# Mutating a nanobody against a cyclophilin-like domain

The target is a bacterial cyclophilin-like domain-containing protein.

Target sequence: MRISVSGNGKKILFDLNDSSAALDLYNQLPLTINVKNFSTNEKVFYPPESLNVKNTPMANAKKGTLAYYAPWADVVMFYDHFGKGSGLYELGEAVSGKELIESLSGIIEIEKVEK

Starting nanobody (numbered sequentially, not by an antibody scheme): QVQLVETGGGLVQPGGSLRLSCTASGFTFRSSTMNWVRQAPGKGLEWLSGIIANSDDPYYADSVKGRFTISRDNAKNTLYLQMNSLQPDDTAVYFCAKPGPDAGKTRNILAGLGYWGQGTQVTVSS

Modelled complex:
């Protein structure tokens, strides 16, 4: 499963893993949603429906990691290192455009991508 | 007004079991991740378990994994904690909690919890 994240003239492609949470995100697409910065390493959005983390691996997050933080039910695009944390699950990784994540702002479009 | 009211605490012997309940009102219960936290006498807060909004997937601190089970009944707006194999060091006030306005500003679970019940006392003693 591949998705695109587009905003302010930028486009990032992520390949999703085969986890329950990744599928739940994929099945909510397309989304038009606000992105927010968090700390110095994350861009986040809140999907309309929470993701089921059953059979979802814990993340070891780095630049380009797509993750889900279950405690706040937000999807996280990492643009710098984080590592591991309780409640942080891996959804996939950027296959192009990971350098553009840091500059995402405002409203983003999240869409399914045909391979 | 968010309200969380814990019940089911009490005195129990070591090795015993107890089920805590938290009745919720003032928000859409099934759409909130819910949490259990405890505070032992003279100690800080310890996050124990969460149950994810809508999916109802549980996750646990290592200290209680295998002994405690979090669950929820969305029709009754009630959160549960089943505690088995209780030991004296499980003695604490147990709180039901949910994320507050500052949740998105931290990756520390306790720091992001903004709405709390009054707590219920659990005492494990022979």
């Amino acid at each position: 499963m591949r998705i695109s994240v587009s905003g302010n003239g930028k486009k990032i492609l992520f390949d999703l893993n085969d986890s329950s949470a990744a599928l739940d995100l994929y099945n909510q697409l397309p989304l038009t949603i606000n992105v927010k910065n968090f700390s110095t390493n994350e861009k986040v959005f809140y999907p309309p429906e929470s993701l089921n983390v059953k059979n979802t691996p814990m993340a070891n997050a780095k630049k380009g990691t797509l993750a889900y933080y279950a405690p706040w039910a937000d999807v996280v695009m990492f643009y710098d290192h984080f590592g591991k944390g309780s409640g942080l699950y891996e959804l996939g990784e950027a296959v192009s455009g990971k350098e553009l994540i840091e500059s995402l702002s405002g409203i983003i479009e999240i869409e399914k991508v045909e391979k | 007004q968010v309200q969380l009211v814990e019940t089911g605490g009490g005195l129990v012997q070591p090795g015993g079991s107890l089920r805590l309940s938290c009745t919720a009102s003032g928000f859409t219960f099934r759409s909130s991740t819910m949490n259990w936290v405890r505070q032992a006498p003279g100690k800080g807060l310890e996050w124990l378990s969460g149950i994810i909004a809508n999916s109802d997937d549980p996750y646990y601190a290592d200290s209680v994994k295998g002994r405690f089970t979090i669950s929820r009944d969305n029709a009754k707006n009630t959160l549960y904690l089943q505690m088995n194999s209780l030991q004296p060091d499980d003695t604490a006030v147990y709180f039901c909690a949910k994320p507050g306005p500052d949740a998105g500003k931290t990756r520390n679970i306790l720091a992001g919890l903004g709405y709390w019940g009054q707590g219920t006392q659990v005492t494990v003693s022979s």

All structures and outcomes here are model-based predictions, untested by experiment.

## Trial 1: Y59→R

The Y59→R variant is one to drop, as it is predicted to bind the target worse than the starting design. The mutation replaces an aromatic ring in CDR2 with a flexible, positively charged side chain. Neither design can be placed reliably on the target, so contacts cannot explain the loss. The starting design remains the current lead.

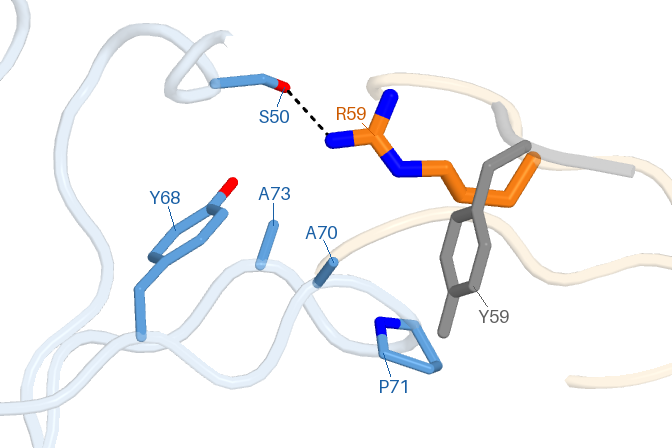
Y59→R near target S50, Y68, A70, P71 and A73, with the old binder laid onto the new pose and the old side chain in gray, the new in orange and target residues in blue. In every panel, a dashed line is a polar contact in that particular model; the text counts only contacts that most of the models share.

## Trial 2: I109→F

Under I109→F, interaction with the target is predicted to be disfavoured. A branched aliphatic side chain in CDR3 becomes a larger aromatic one. The binding geometry is uncertain both before and after, so the cause is unclear, and isoleucine stays.

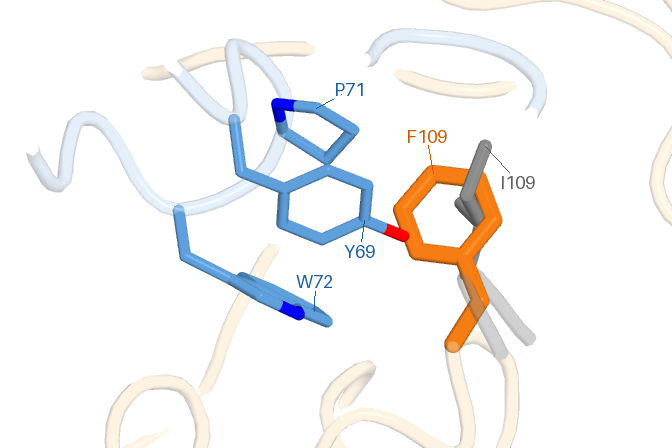
I109→F beside target Y69, P71 and W72.

## Trial 3: F29→L

In the case of F29→L, predicted binding improves. The nanobody now adopts a well-defined position on the target, although its L29, in CDR1, makes no lasting contact there. The smaller hydrophobic side chain might alter how the loop settles, but no direct interaction accounts for the gain. This variant becomes the current lead.

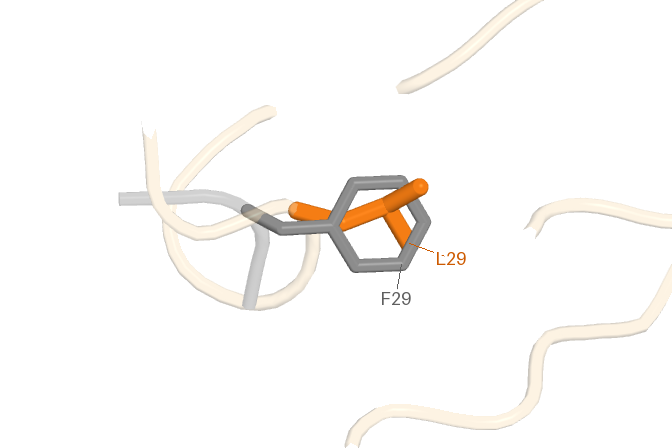
F29→L, with the old binder laid onto the new pose and no target residue near enough to draw.

## Trial 4: R107→T

With R107→T, the binder is expected to bind the target far less avidly. In the current lead, this CDR3 arginine forms salt bridges with target E42 and D74, lies against target F38, Y69 and F82, and makes a backbone hydrogen bond to that same Y69. With threonine, the model no longer finds a reliable binding arrangement.

Arginine appears well matched to this site: its long chain and flat, charged tip can rest among aromatic rings while reaching the acids. Short, neutral threonine cannot do the same, and R107 is retained.

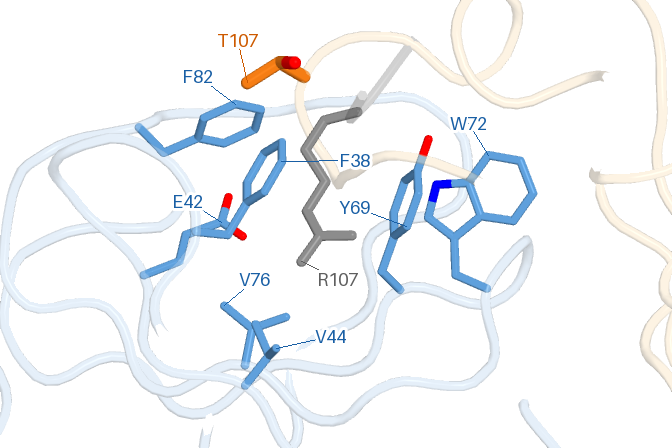
R107→T among target F38, E42, V44, Y69, W72, V76 and F82.

## Trial 5: D57→N

The computed outcome of D57→N is a much more stable complex. Aspartate at this CDR2 position only rests against target N52. Asparagine keeps that contact and adds hydrogen bonds to target S50 and the backbone of target L51.

The two side chains are nearly the same size, but the amide is neutral and can donate hydrogen bonds. Removing the charge probably lowers the cost of drawing the residue out of water and against the target loop, and the new bonds may also help. The mutation joins F29→L in the current lead.

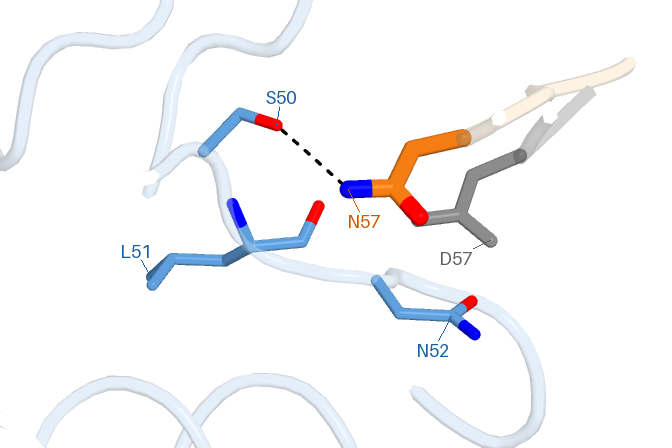
D57→N alongside target S50, L51 and N52.

## Trial 6: I52→Y

The I52→Y variant is discarded, with much weaker predicted binding. Isoleucine in CDR2 sits against target S50 and A70. Tyrosine instead contacts target V53, A70, P71 and Y89, and hydrogen-bonds to the last of these.

The nanobody shifts, however: its framework W47 leaves target S86, and its N57 loses the hydrogen bonds to target S50 and L51. The ring seems too bulky for the original arrangement, so local contacts come at the expense of others.

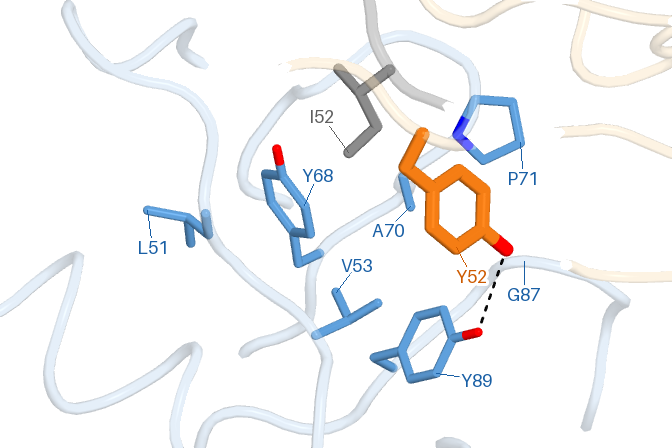
I52→Y with target L51, V53, Y68, A70, P71, G87 and Y89.

## Trial 7: I52→Q

Under I52→Q, the modelled interaction is essentially unaffected. Glutamine still touches target A70 and trades packing against target S50 for hydrogen bonds to target Y68 and the A70 backbone. Meanwhile, binder Y59 loses contact with target G87. These changes may offset one another, and they suggest that size matters more than polarity here. The current lead keeps I52.

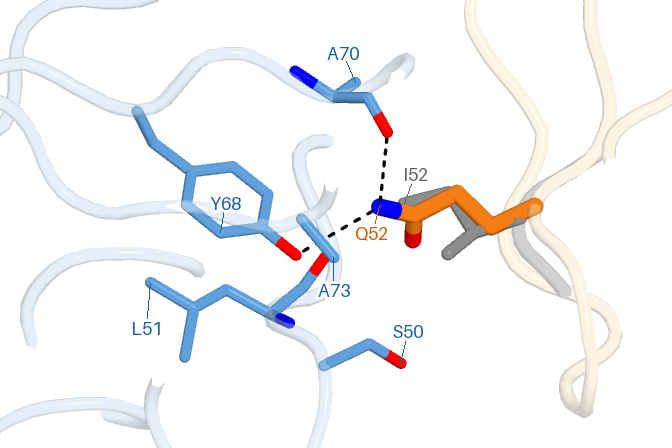
I52→Q near target S50, L51, Y68, A70 and A73.

## Trial 8: G104→K

For G104→K, computed binding improves. Glycine in CDR3 only grazes target F38 and W72, whereas lysine packs against the W72 ring. Binder N57 also gains a hydrogen bond to the backbone of target S50.

Lysine's hydrocarbon chain and positive charge both suit the electron-rich face of a tryptophan, which plausibly explains the gain. The current lead now carries F29→L + D57→N + G104→K.

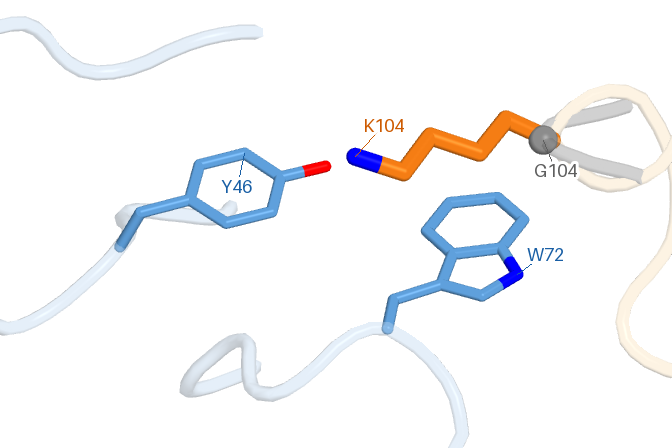
G104→K beside target Y46 and W72.

## Trial 9: K105→M

With K105→M, the binder is expected to hold the target much as before. Both side chains at this CDR3 position merely brush target F38 and W72. Exchanging a charge for a hydrophobic group apparently achieves little when neither engages the surface, and the mutation is not kept.

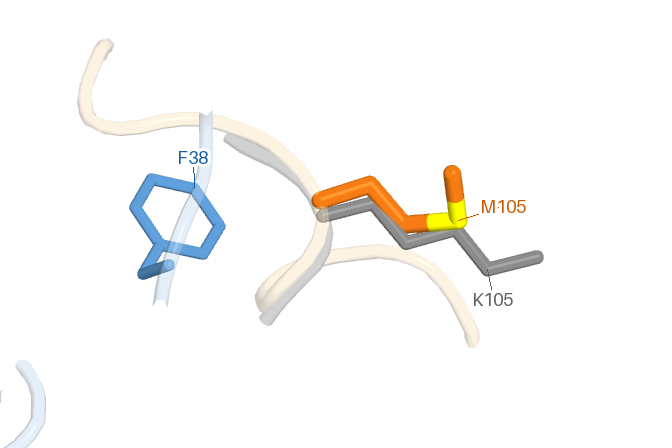
K105→M near target F38.

## Trial 10: I109→H

The predicted outcome of I109→H is a strongly destabilized complex. In the current lead, isoleucine fits against target P71 and S86; with histidine, the nanobody's placement becomes uncertain. A flat, polar ring is probably a poor substitute for an aliphatic group against the nonpolar ring of proline. I109 stays.

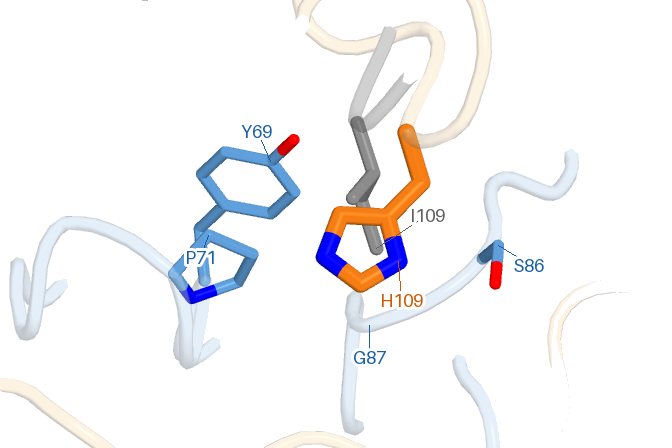
I109→H with target Y69, P71, S86 and G87.

## Trial 11: T106→Y

The T106→Y variant brings no clear gain or loss in predicted binding. Threonine in CDR3 skims target F38, Y69 and W72, and tyrosine makes only glancing contact with the latter two. A backbone hydrogen bond to target Y69 passes from binder R107 to binder N108. The added ring seems to find no useful packing, so the current lead is unchanged.

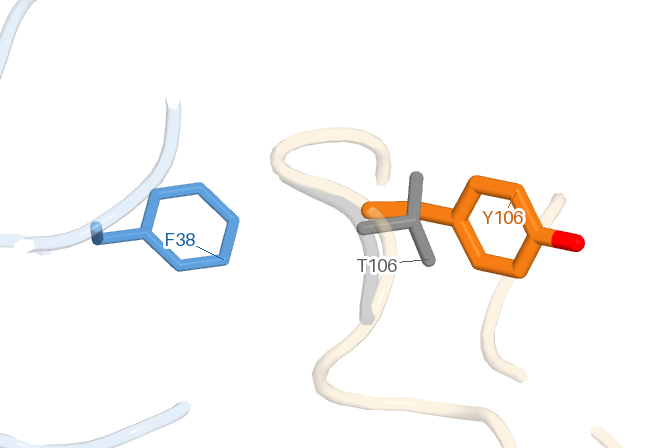
T106→Y near target F38.

## Trial 12: Y59→F

Under Y59→F, interaction with the target is predicted to stay about the same. Both rings lie against target A70, P71, G87 and Y89, suggesting that the ring does the work and the hydroxyl is dispensable. Elsewhere, binder T33 gains a hydrogen bond to the backbone of target P71, while binder N57 loses its bond to the backbone of target S50. Tyrosine is retained.

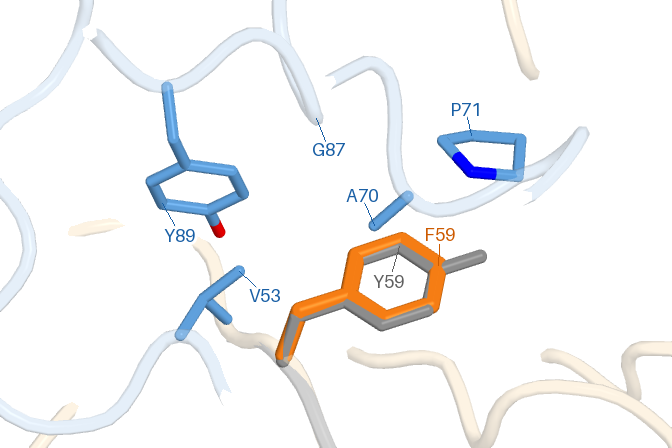
Y59→F among target V53, A70, P71, G87 and Y89.

## Trial 13: I109→T

In the case of I109→T, predicted binding suffers badly. Threonine keeps the contact with target P71 and forms hydrogen bonds to target Y69 and the backbone of target S86. However, isoleucine's packing against S86 disappears, as does that of binder N57 against target L51.

The new bonds may merely replace bonds to water, while hydrophobic surface is lost. Together with the phenylalanine and histidine results, this suggests a need for isoleucine's shape as well as its nonpolar character. The mutation is rejected.

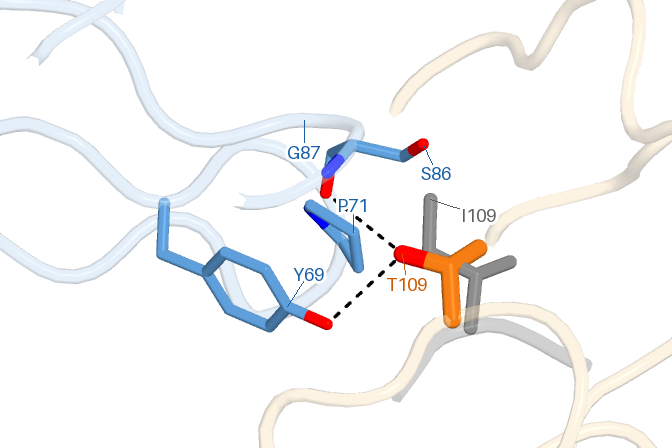
I109→T beside target Y69, P71, S86 and G87.

## Trial 14: K105→L

With K105→L, the binder is predicted to bind about as avidly as before. Leucine, like lysine and methionine, has only marginal contact with target F38 and W72. The position appears to lie at the rim of the interface, and the current lead keeps K105.

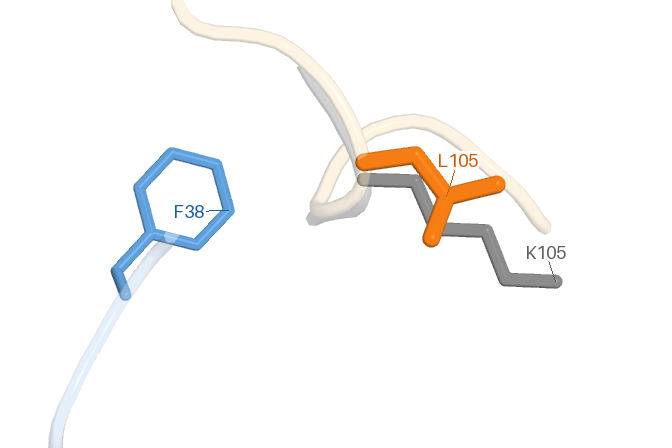
K105→L near target F38.

## Trial 15: S55→I

The modelled outcome of S55→I is a far less stable complex. Serine in CDR2 hydrogen-bonds to target S50. Isoleucine loses that bond and scarcely reaches target E49 and S50, while binder N57 stops packing against target L51. A bulky hydrophobic group probably suits this polar patch poorly and offers nothing in place of the hydroxyl. Serine stays.

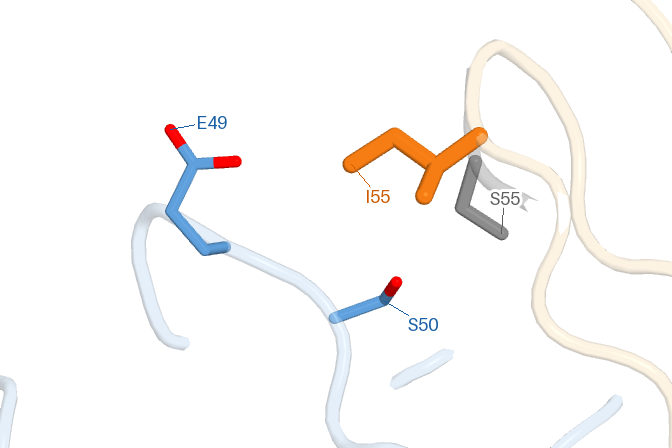
S55→I next to target E49 and S50.

## Trial 16: D56→N

The D56→N variant shows neither gain nor loss of note in computed binding. Neither residue at this CDR2 position makes a persistent target contact. The same exchange matters greatly at binder position 57, so its benefit there is probably local rather than an effect of overall charge. D56 is retained.

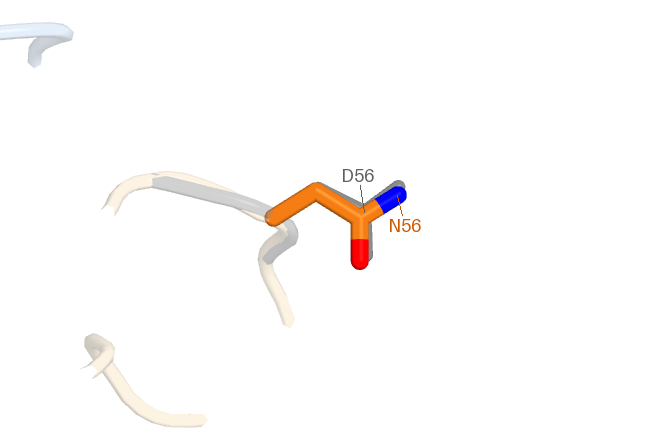
D56→N, with no target residue close enough to show.

## Trial 17: N57→Y

Under N57→Y, the predicted interaction is largely unaffected. Tyrosine gives up asparagine's hydrogen bonds but lies along target S50, L51 and N52, and binder I52 loses contact with target S50. Broader packing may compensate for the missing bonds. Since two quite different neutral residues perform alike, aspartate's charge may well be the original handicap. The current lead keeps N57.

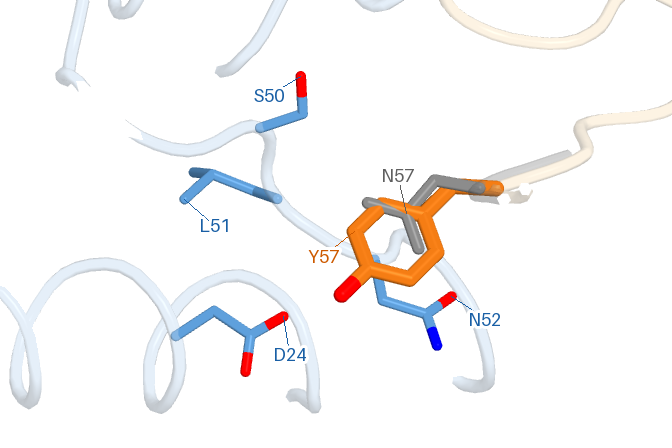
N57→Y with target D24, S50, L51 and N52.

## Trial 18: L29→F

With L29→F, the binder is expected to bind much as it did. The mutation restores the starting CDR1 residue, and neither side chain holds a contact with the target. Binder N57 loses its hydrogen bond to the target S50 backbone and its packing against target L51, at no evident cost. Leucine's earlier advantage thus seems to depend on the surrounding sequence, for reasons the contacts do not reveal. L29 stays.

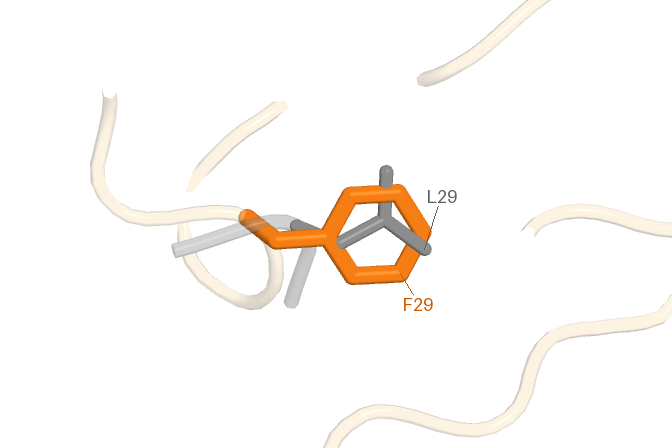
L29→F, with no target residue near enough to draw.

## The final design: F29→L + D57→N + G104→K

The best design overall carries these three mutations. It has a confidently modelled interface and is predicted to bind far better than the starting nanobody.

Final sequence: QVQLVETGGGLVQPGGSLRLSCTASGFTLRSSTMNWVRQAPGKGLEWLSGIIANSDNPYYADSVKGRFTISRDNAKNTLYLQMNSLQPDDTAVYFCAKPGPDAKKTRNILAGLGYWGQGTQVTVSS

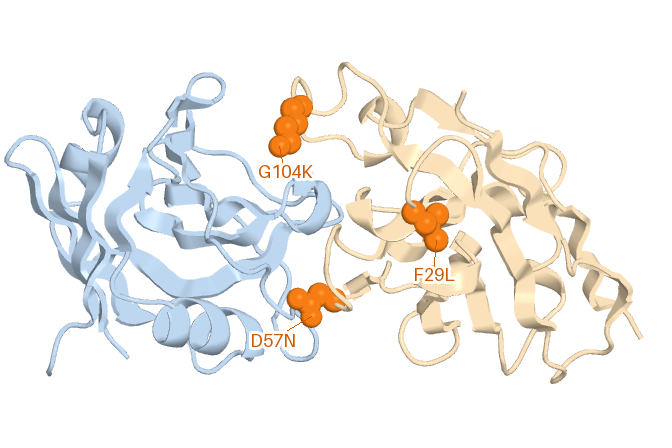
The whole final complex, with the target in pale blue, the binder in pale orange and the side chains of F29→L + D57→N + G104→K as orange spheres.

## What this target wants from a binder

In CDR3, the predictions favour arginine at 107, pairing with target E42 and D74 amid target F38, Y69, W72 and F82. They also favour aliphatic isoleucine at 109, against target P71 and S86, and lysine over glycine at 104, against target W72.

In CDR2, they favour a small hydrogen-bonding residue at 55 and a neutral residue at 57 that bonds to or packs along target S50 to N52. Binder position 52 suits a medium-sized side chain, isoleucine or glutamine, and position 59 an aromatic ring against target A70, P71, G87 and Y89. Framework W47 also contacts target S86, though no trial varies it. The substitutions tried at binder positions 56, 105 and 106 make little difference, and position 29 accepts leucine or phenylalanine once N57 and K104 are present.

The predictions argue against replacing binder R107 with a short neutral residue, and against a ring or polar group at 109, a bulky ring at 52, a branched hydrophobe at 55 and a negative charge at 57. With less structural support, they also disfavour arginine at 59. New hydrogen bonds are not expected to pay when they cost well-fitted packing or displace the rest of the interface.